Engineer: The target is a co-chaperone DjlA N-terminal domain-containing protein from Pseudomonadota: MKENRDYLEMSFHSINCFANDGTLDVNELEKILDIAKRDGVVDDNEKRVLSNIIGRLSDKELRGELRRRVDELKAEYDL

The starting design is an 83-residue minibinder: SLNNSLERDRLIRRLLRRIVRLLRRARRLAERKAAAAGPGGISKAAIRIMRVVEQSIALLNENFYNIKALEQVEADLEAALQQ

Where do they meet?

Analyst: On a mostly helical surface of the target. Binder helix 1 lies along target F12, I15, N16 and A19, reaching N20 and G22. Helix 2 and the following loop cover target L8, S11, I15, F18, N52 and R56. All structures and binding effects here are computed, with none measured.

Engineer: In R17M+F64L, binder R17 starts out against target A19, and loop residue F64 against target I15, F18 and R56. Would this design bind better or worse than the start?

Analyst: Worse, by prediction, so the start remains the parent sequence. M17 touches target A19 and N20, L64 keeps the same partners, and binder E54 ends up near the like-charged target E3. Leucine may fill the site less well than a ring, but the two substitutions cannot be judged separately.

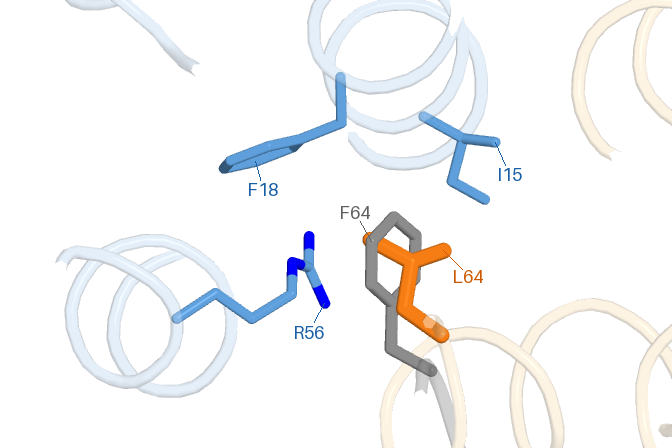
Binder F64L beside target I15, F18 and R56, with the old side chain gray, the new one orange and target residues blue. Only one of the repeated predictions is pictured each time, with dashes for its possible hydrogen bonds; the description keeps to bonds found in a majority of the models.

Engineer: Binder E54, in helix 2, rests on target L8. What does E54V do to binding?

Analyst: It impairs predicted binding and is set aside. Valine still meets L8, so the contacts offer no clear explanation. Its short, branched side chain may suit this helical position poorly.

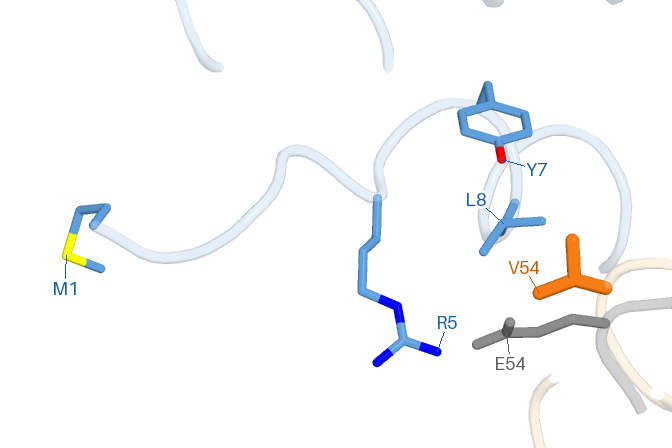
Binder E54V with target M1, R5, Y7 and L8.

Engineer: Suppose D9K+L60V is present. Binder D9, in helix 1, has no lasting target contact, while L60, in helix 2, lies against target I15. Does the binder become poorer?

Analyst: No, it is predicted to be far better, and this becomes the parent sequence. K9 has no regular partner, and V60 keeps I15. Binder R13 adds contacts with target A19 and D21, and binder I57 with target S11, while binder F64 leaves I15. The smaller valine may let the helices settle differently, or lysine may help through overall charge. Neither is tested alone.

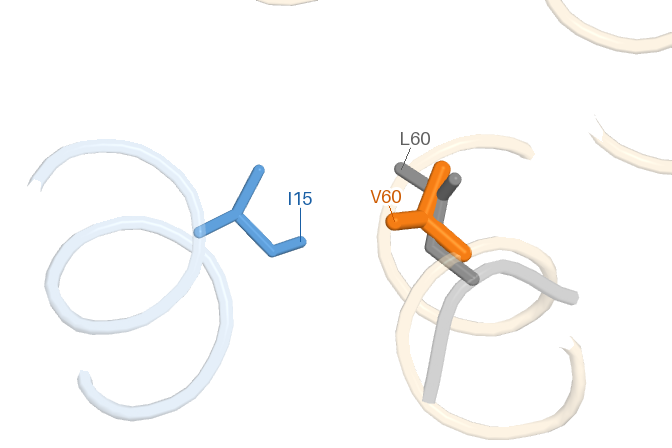
Binder L60V with target I15.

Engineer: With binder E54 beside target L8, and binder F64 now on target F18 and R56, evaluate E54H+F64R: better, worse or equivalent?

Analyst: A far worse binder in the model, so neither is kept. H54 only grazes target Y7 and L8. R64 retains F18 but loses R56, plausibly because the positive charges repel. Contacts shift elsewhere too: binder E31 gains a salt bridge to target R5, while binder R24 trades its hydrogen bond to target N16 for packing against F12.

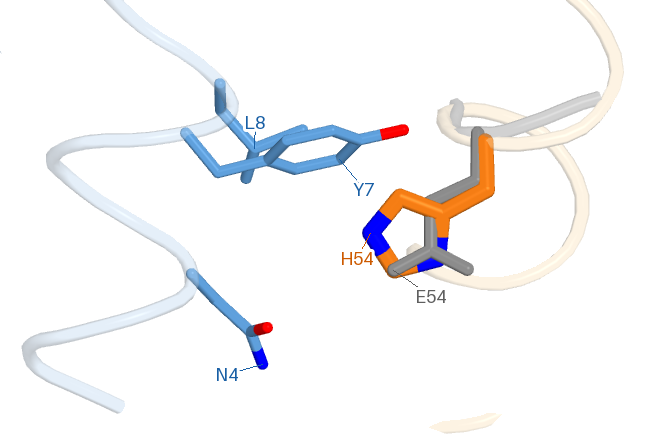
Binder E54H near target N4, Y7 and L8, with the old binder overlaid on the new pose.

Engineer: Should R17V+R24D+N61L count as a gain of binding? Binder R17 touches target A19 and hydrogen-bonds to its backbone. Binder R24 bonds to target N16, and N61 in helix 2 touches target S11 and bonds to R56.

Analyst: No, the computed loss is large, and the parent sequence stands. V17 and L61 still touch A19 and S11 respectively, and D24 just brushes target F12, but all those hydrogen bonds disappear. Losing polar links on both helices probably explains it, though each one's share is unknown.

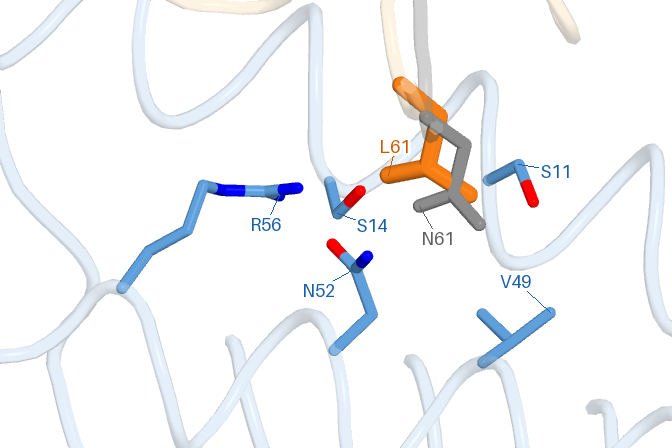
Binder N61L with target S11, S14, V49, N52 and R56.

Engineer: Binder L23, in helix 1, leans on target F12. Would L23I bind better or worse than the parent sequence?

Analyst: Better, the prediction says, and it is carried forward. I23 meets the same ring. Isoleucine is as hydrophobic as leucine but branches nearer the backbone, so it may fit F12 more snugly. No new contact accounts for the gain.

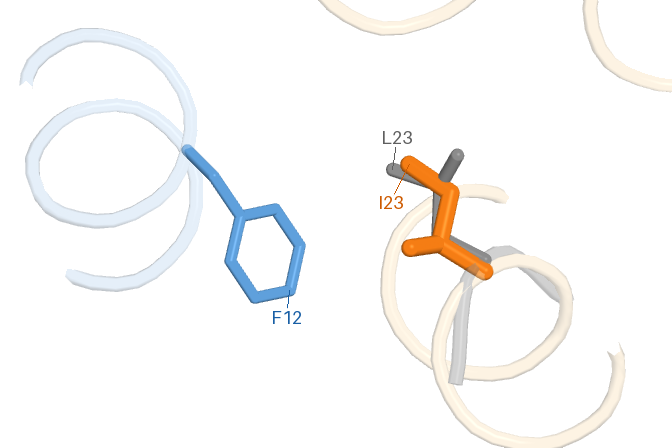
Binder L23I with target F12.

Engineer: Binder R13 hydrogen-bonds to the backbone of target A19 and N20 and touches A19, D21 and G22. Further along helix 1, V20 sits among target F12, I15 and N16. Explain what R13N+V20K does.

Analyst: It greatly impairs modelled binding and is dropped. N13 makes only faint contact with target F18 and G22. K20 keeps N16 and bonds to target N20, but leaves F12 and I15. Asparagine is probably too short to reach the backbone, and lysine's charge may suit the hydrophobic patch poorly. Either could dominate.

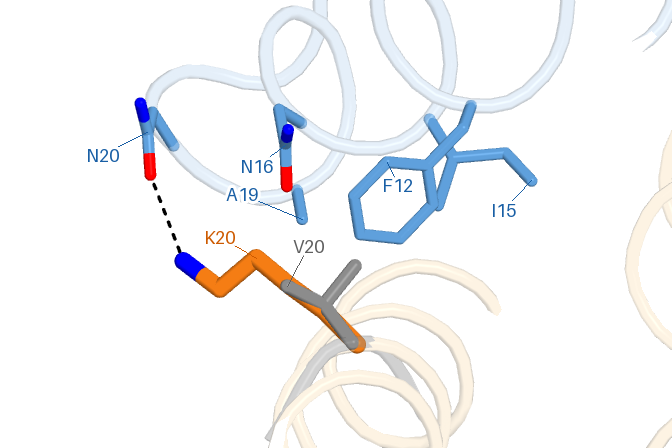
Binder V20K with target F12, I15, N16, A19 and N20.

Engineer: Binder E54 now forms a salt bridge with target R5 and touches L8. Binder N61 still meets target S11 and R56, and A69, in helix 3, has no stable target contact. With E54D+N61D+A69V, would the binder be poorer?

Analyst: No, it is expected to be better, and all three enter the parent sequence. D54 keeps both partners, and V69 gains none. D61 retains S11 and the backbone hydrogen bond with R56, while adding a hydrogen bond to target N52 and a salt bridge to R56. That charge pairing is a likely contributor, though it is not isolated.

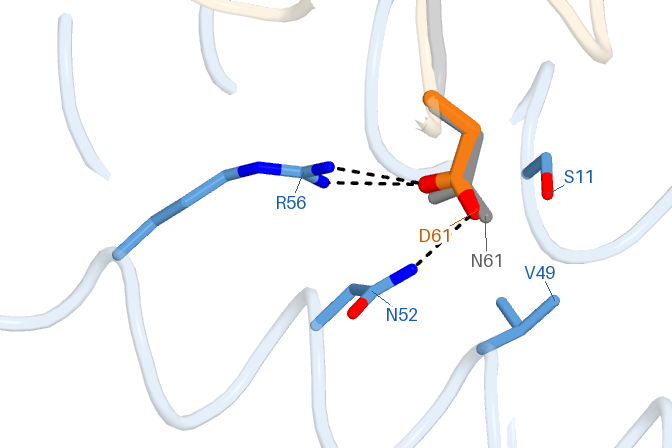
Binder N61D with target S11, V49, N52 and R56.

Engineer: Binder I23 rests on target F12, which binder R27 skims, and binder E62 has a salt bridge to target R48. Is I23M+R27D+E62D better, worse or equivalent?

Analyst: Far worse by computation, so it is not adopted. M23 stays on F12 and D27 pairs with target R5, but D62 loses R48. Binder R13 also lets go of target N20 and G22, and binder R17 stops packing against target A19. The new salt bridge and added packing on target I15 apparently cannot offset those losses.

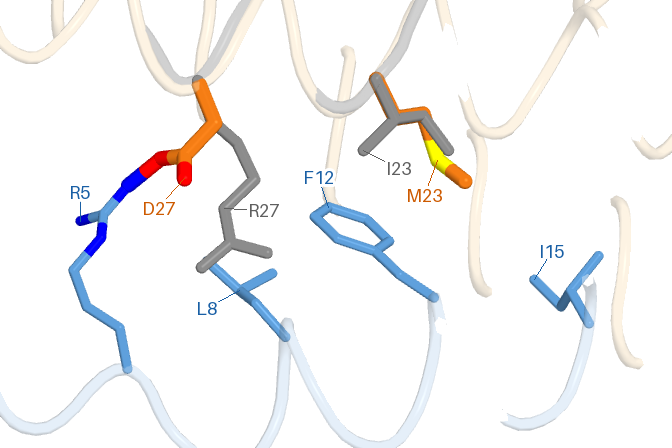
Binder R27D and I23M near target R5, L8, F12 and I15, with the old binder overlaid on the new pose.

Engineer: Is E62D+V69E+A75K a gain-of-binding design? Binder E62, in helix 2, pairs with target R48, while helix 3 residues V69 and A75 have no persistent target partners.

Analyst: No, the predicted effect is neutral, and the parent sequence stays. Here D62 holds the salt bridge, and E69 and K75 pick up no contacts. The shorter acid can evidently reach R48, which suggests that E62D alone does not explain the previous loss.

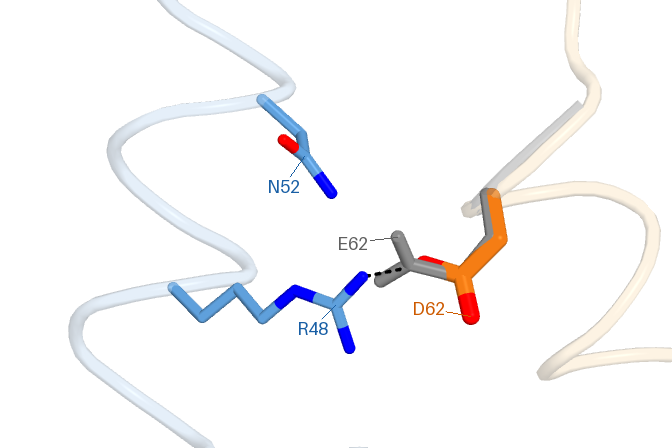
Binder E62D with target R48 and N52.

Engineer: Binder D54 has its salt bridge to target R5 and its contact with L8. Would D54Y bind better or worse?

Analyst: Neither; it is modelled as about the same, so D54 remains. Tyrosine gives up the salt bridge but lies against both R5 and L8. Its broad ring may make up for the lost charge pairing.

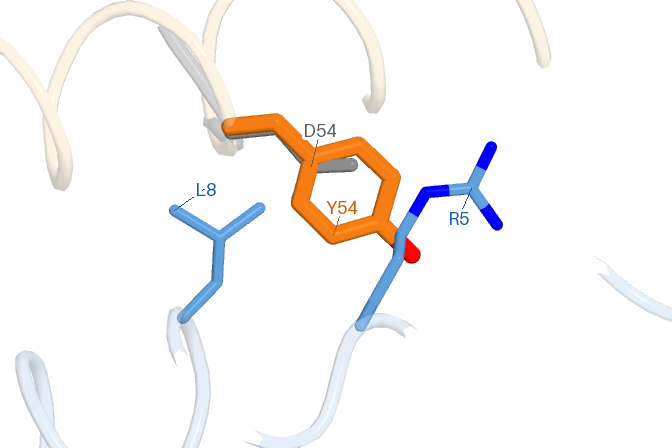
Binder D54Y with target R5 and L8.

Engineer: Binder V20 contacts target F12, I15 and N16, binder D61 engages target S11, N52 and R56, and Y65 in the binder's loop hardly reaches R56. How does V20Y+D61E+Y65D affect binding?

Analyst: It leaves predicted binding essentially unchanged and is not carried forward. Y20 keeps the same neighbours, and D65 has no lasting contact. E61 preserves the salt bridge, adding a hydrogen bond to S11 and packing against target V49 and N52. Elsewhere, packing grows at target I15 and shrinks at A19 and G22, so gains and losses may cancel.

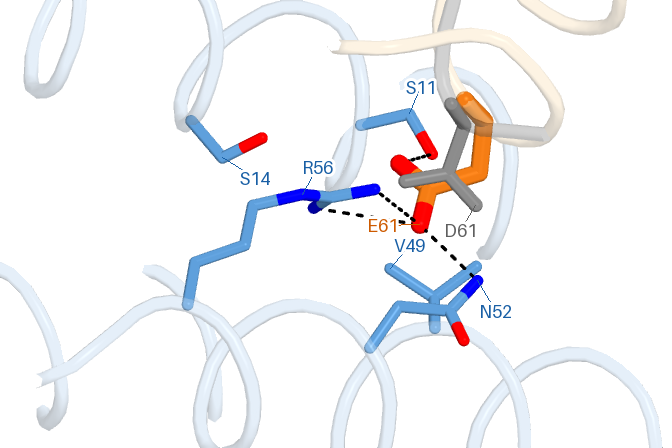
Binder D61E with target S11, S14, V49, N52 and R56.

Engineer: Binder F64 lies against target F18 and R56. Suppose F64Y is present. Is the binder poorer?

Analyst: No, it is predicted to be about as good, and F64 stays. Tyrosine keeps both contacts, suggesting that the ring does the work and the hydroxyl adds little.

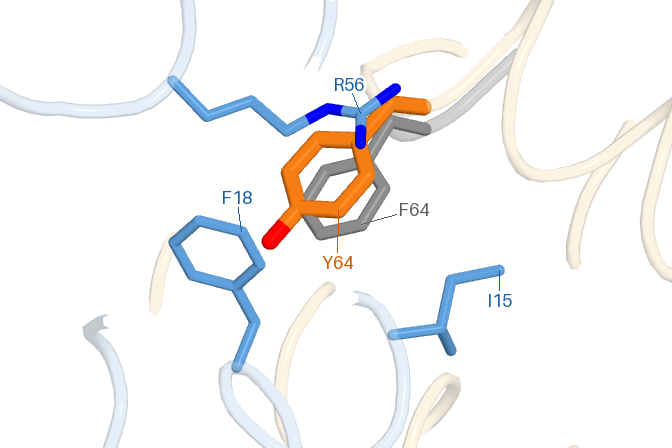
Binder F64Y with target I15, F18 and R56.

Engineer: Binder R27, in helix 1, only brushes target F12. How does R27F rate: better, worse or equivalent?

Analyst: Equivalent in the model, leaving the parent sequence as it is. F27 forms no consistent contact, even with F12. This position is probably too peripheral for a ring to help.

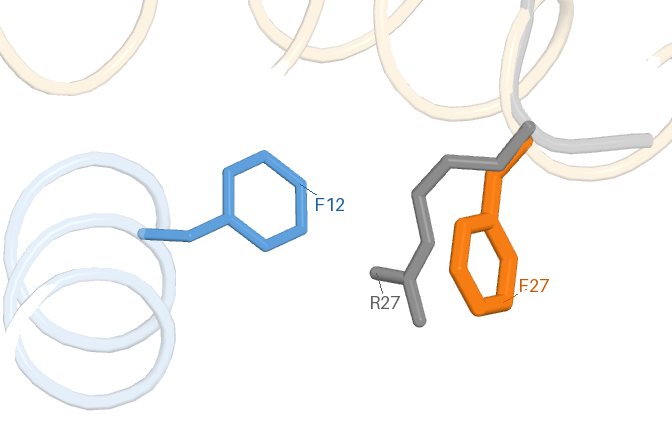
Binder R27F with target F12.

Engineer: Binder Y65 makes glancing contact with target R56. Should Y65F be considered a gain of binding?

Analyst: No, it is computed to be neutral, so Y65 is retained. F65 settles against R56, and binder E62 gains a hydrogen bond to target N52. The contacts do not explain why these additions bring no benefit.

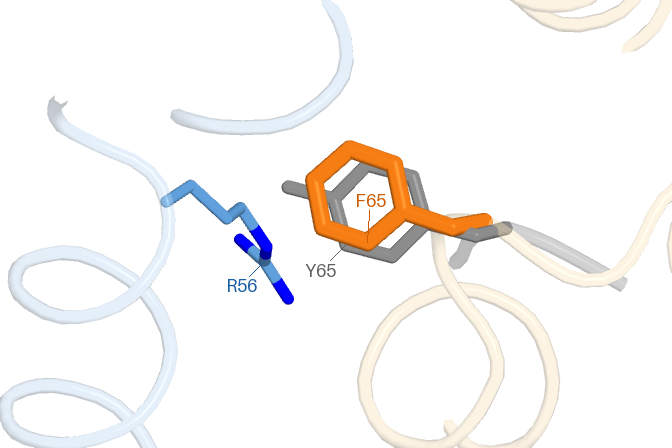
Binder Y65F with target R56.

Engineer: Neither binder P39, in a loop, nor L70, in helix 3, regularly touches the target. Would P39G+L70K bind better or worse?

Analyst: About the same, by prediction, and neither is kept. G39 and K70 also lack target partners, which probably explains why the added flexibility and charge matter little.

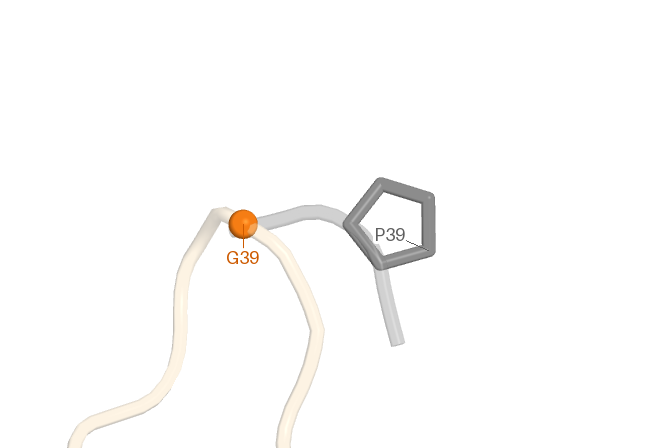
Binder P39G, with no target residue near enough to draw.

Engineer: Which design is best overall?

Analyst: The one carrying D9K+L23I+E54D+L60V+N61D+A69V, predicted to bind far better than the start, with a confidently modelled interface: SLNNSLERKRLIRRLLRRIVRLIRRARRLAERKAAAAGPGGISKAAIRIMRVVDQSIALVDENFYNIKVLEQVEADLEAALQQ

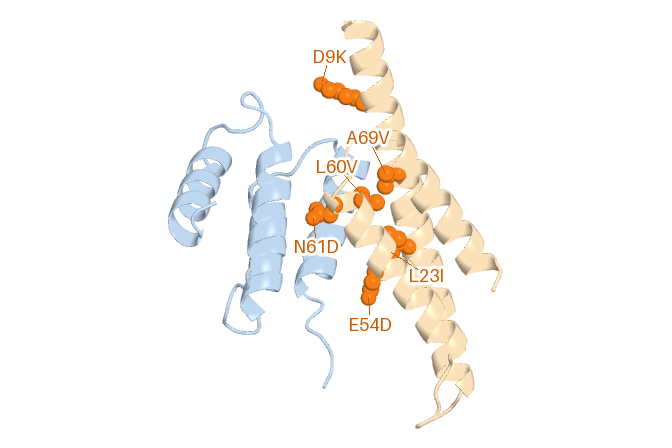
The final complex, with the target pale blue, the binder pale orange and side chains that differ from the start as orange spheres.

Engineer: What does this target want from a binder?

Analyst: The predictions favor a hydrophobic centre, with binder L16, V20, I23, I57 and V60 covering target L8, F12, I15 and A19. Isoleucine beats leucine at 23, the only gain traced to a single substitution. At binder position 64, either phenylalanine or tyrosine suits target F18 and R56.

Around that centre, they favor binder R13 and R17 hydrogen-bonding to the target backbone at N20 and A19, and binder R24 bonding to target N16. Acids at binder positions 54, 61 and 62 complement target R5, R56 and R48 respectively, although tyrosine serves equally at 54.

They argue against valine at 54 and, on the less certain evidence of combined substitutions, against lysine at 20, losing the ring at 64, or stripping the hydrogen bonds from 13, 17, 24 and 61. Extra contacts alone do not ensure better predicted binding.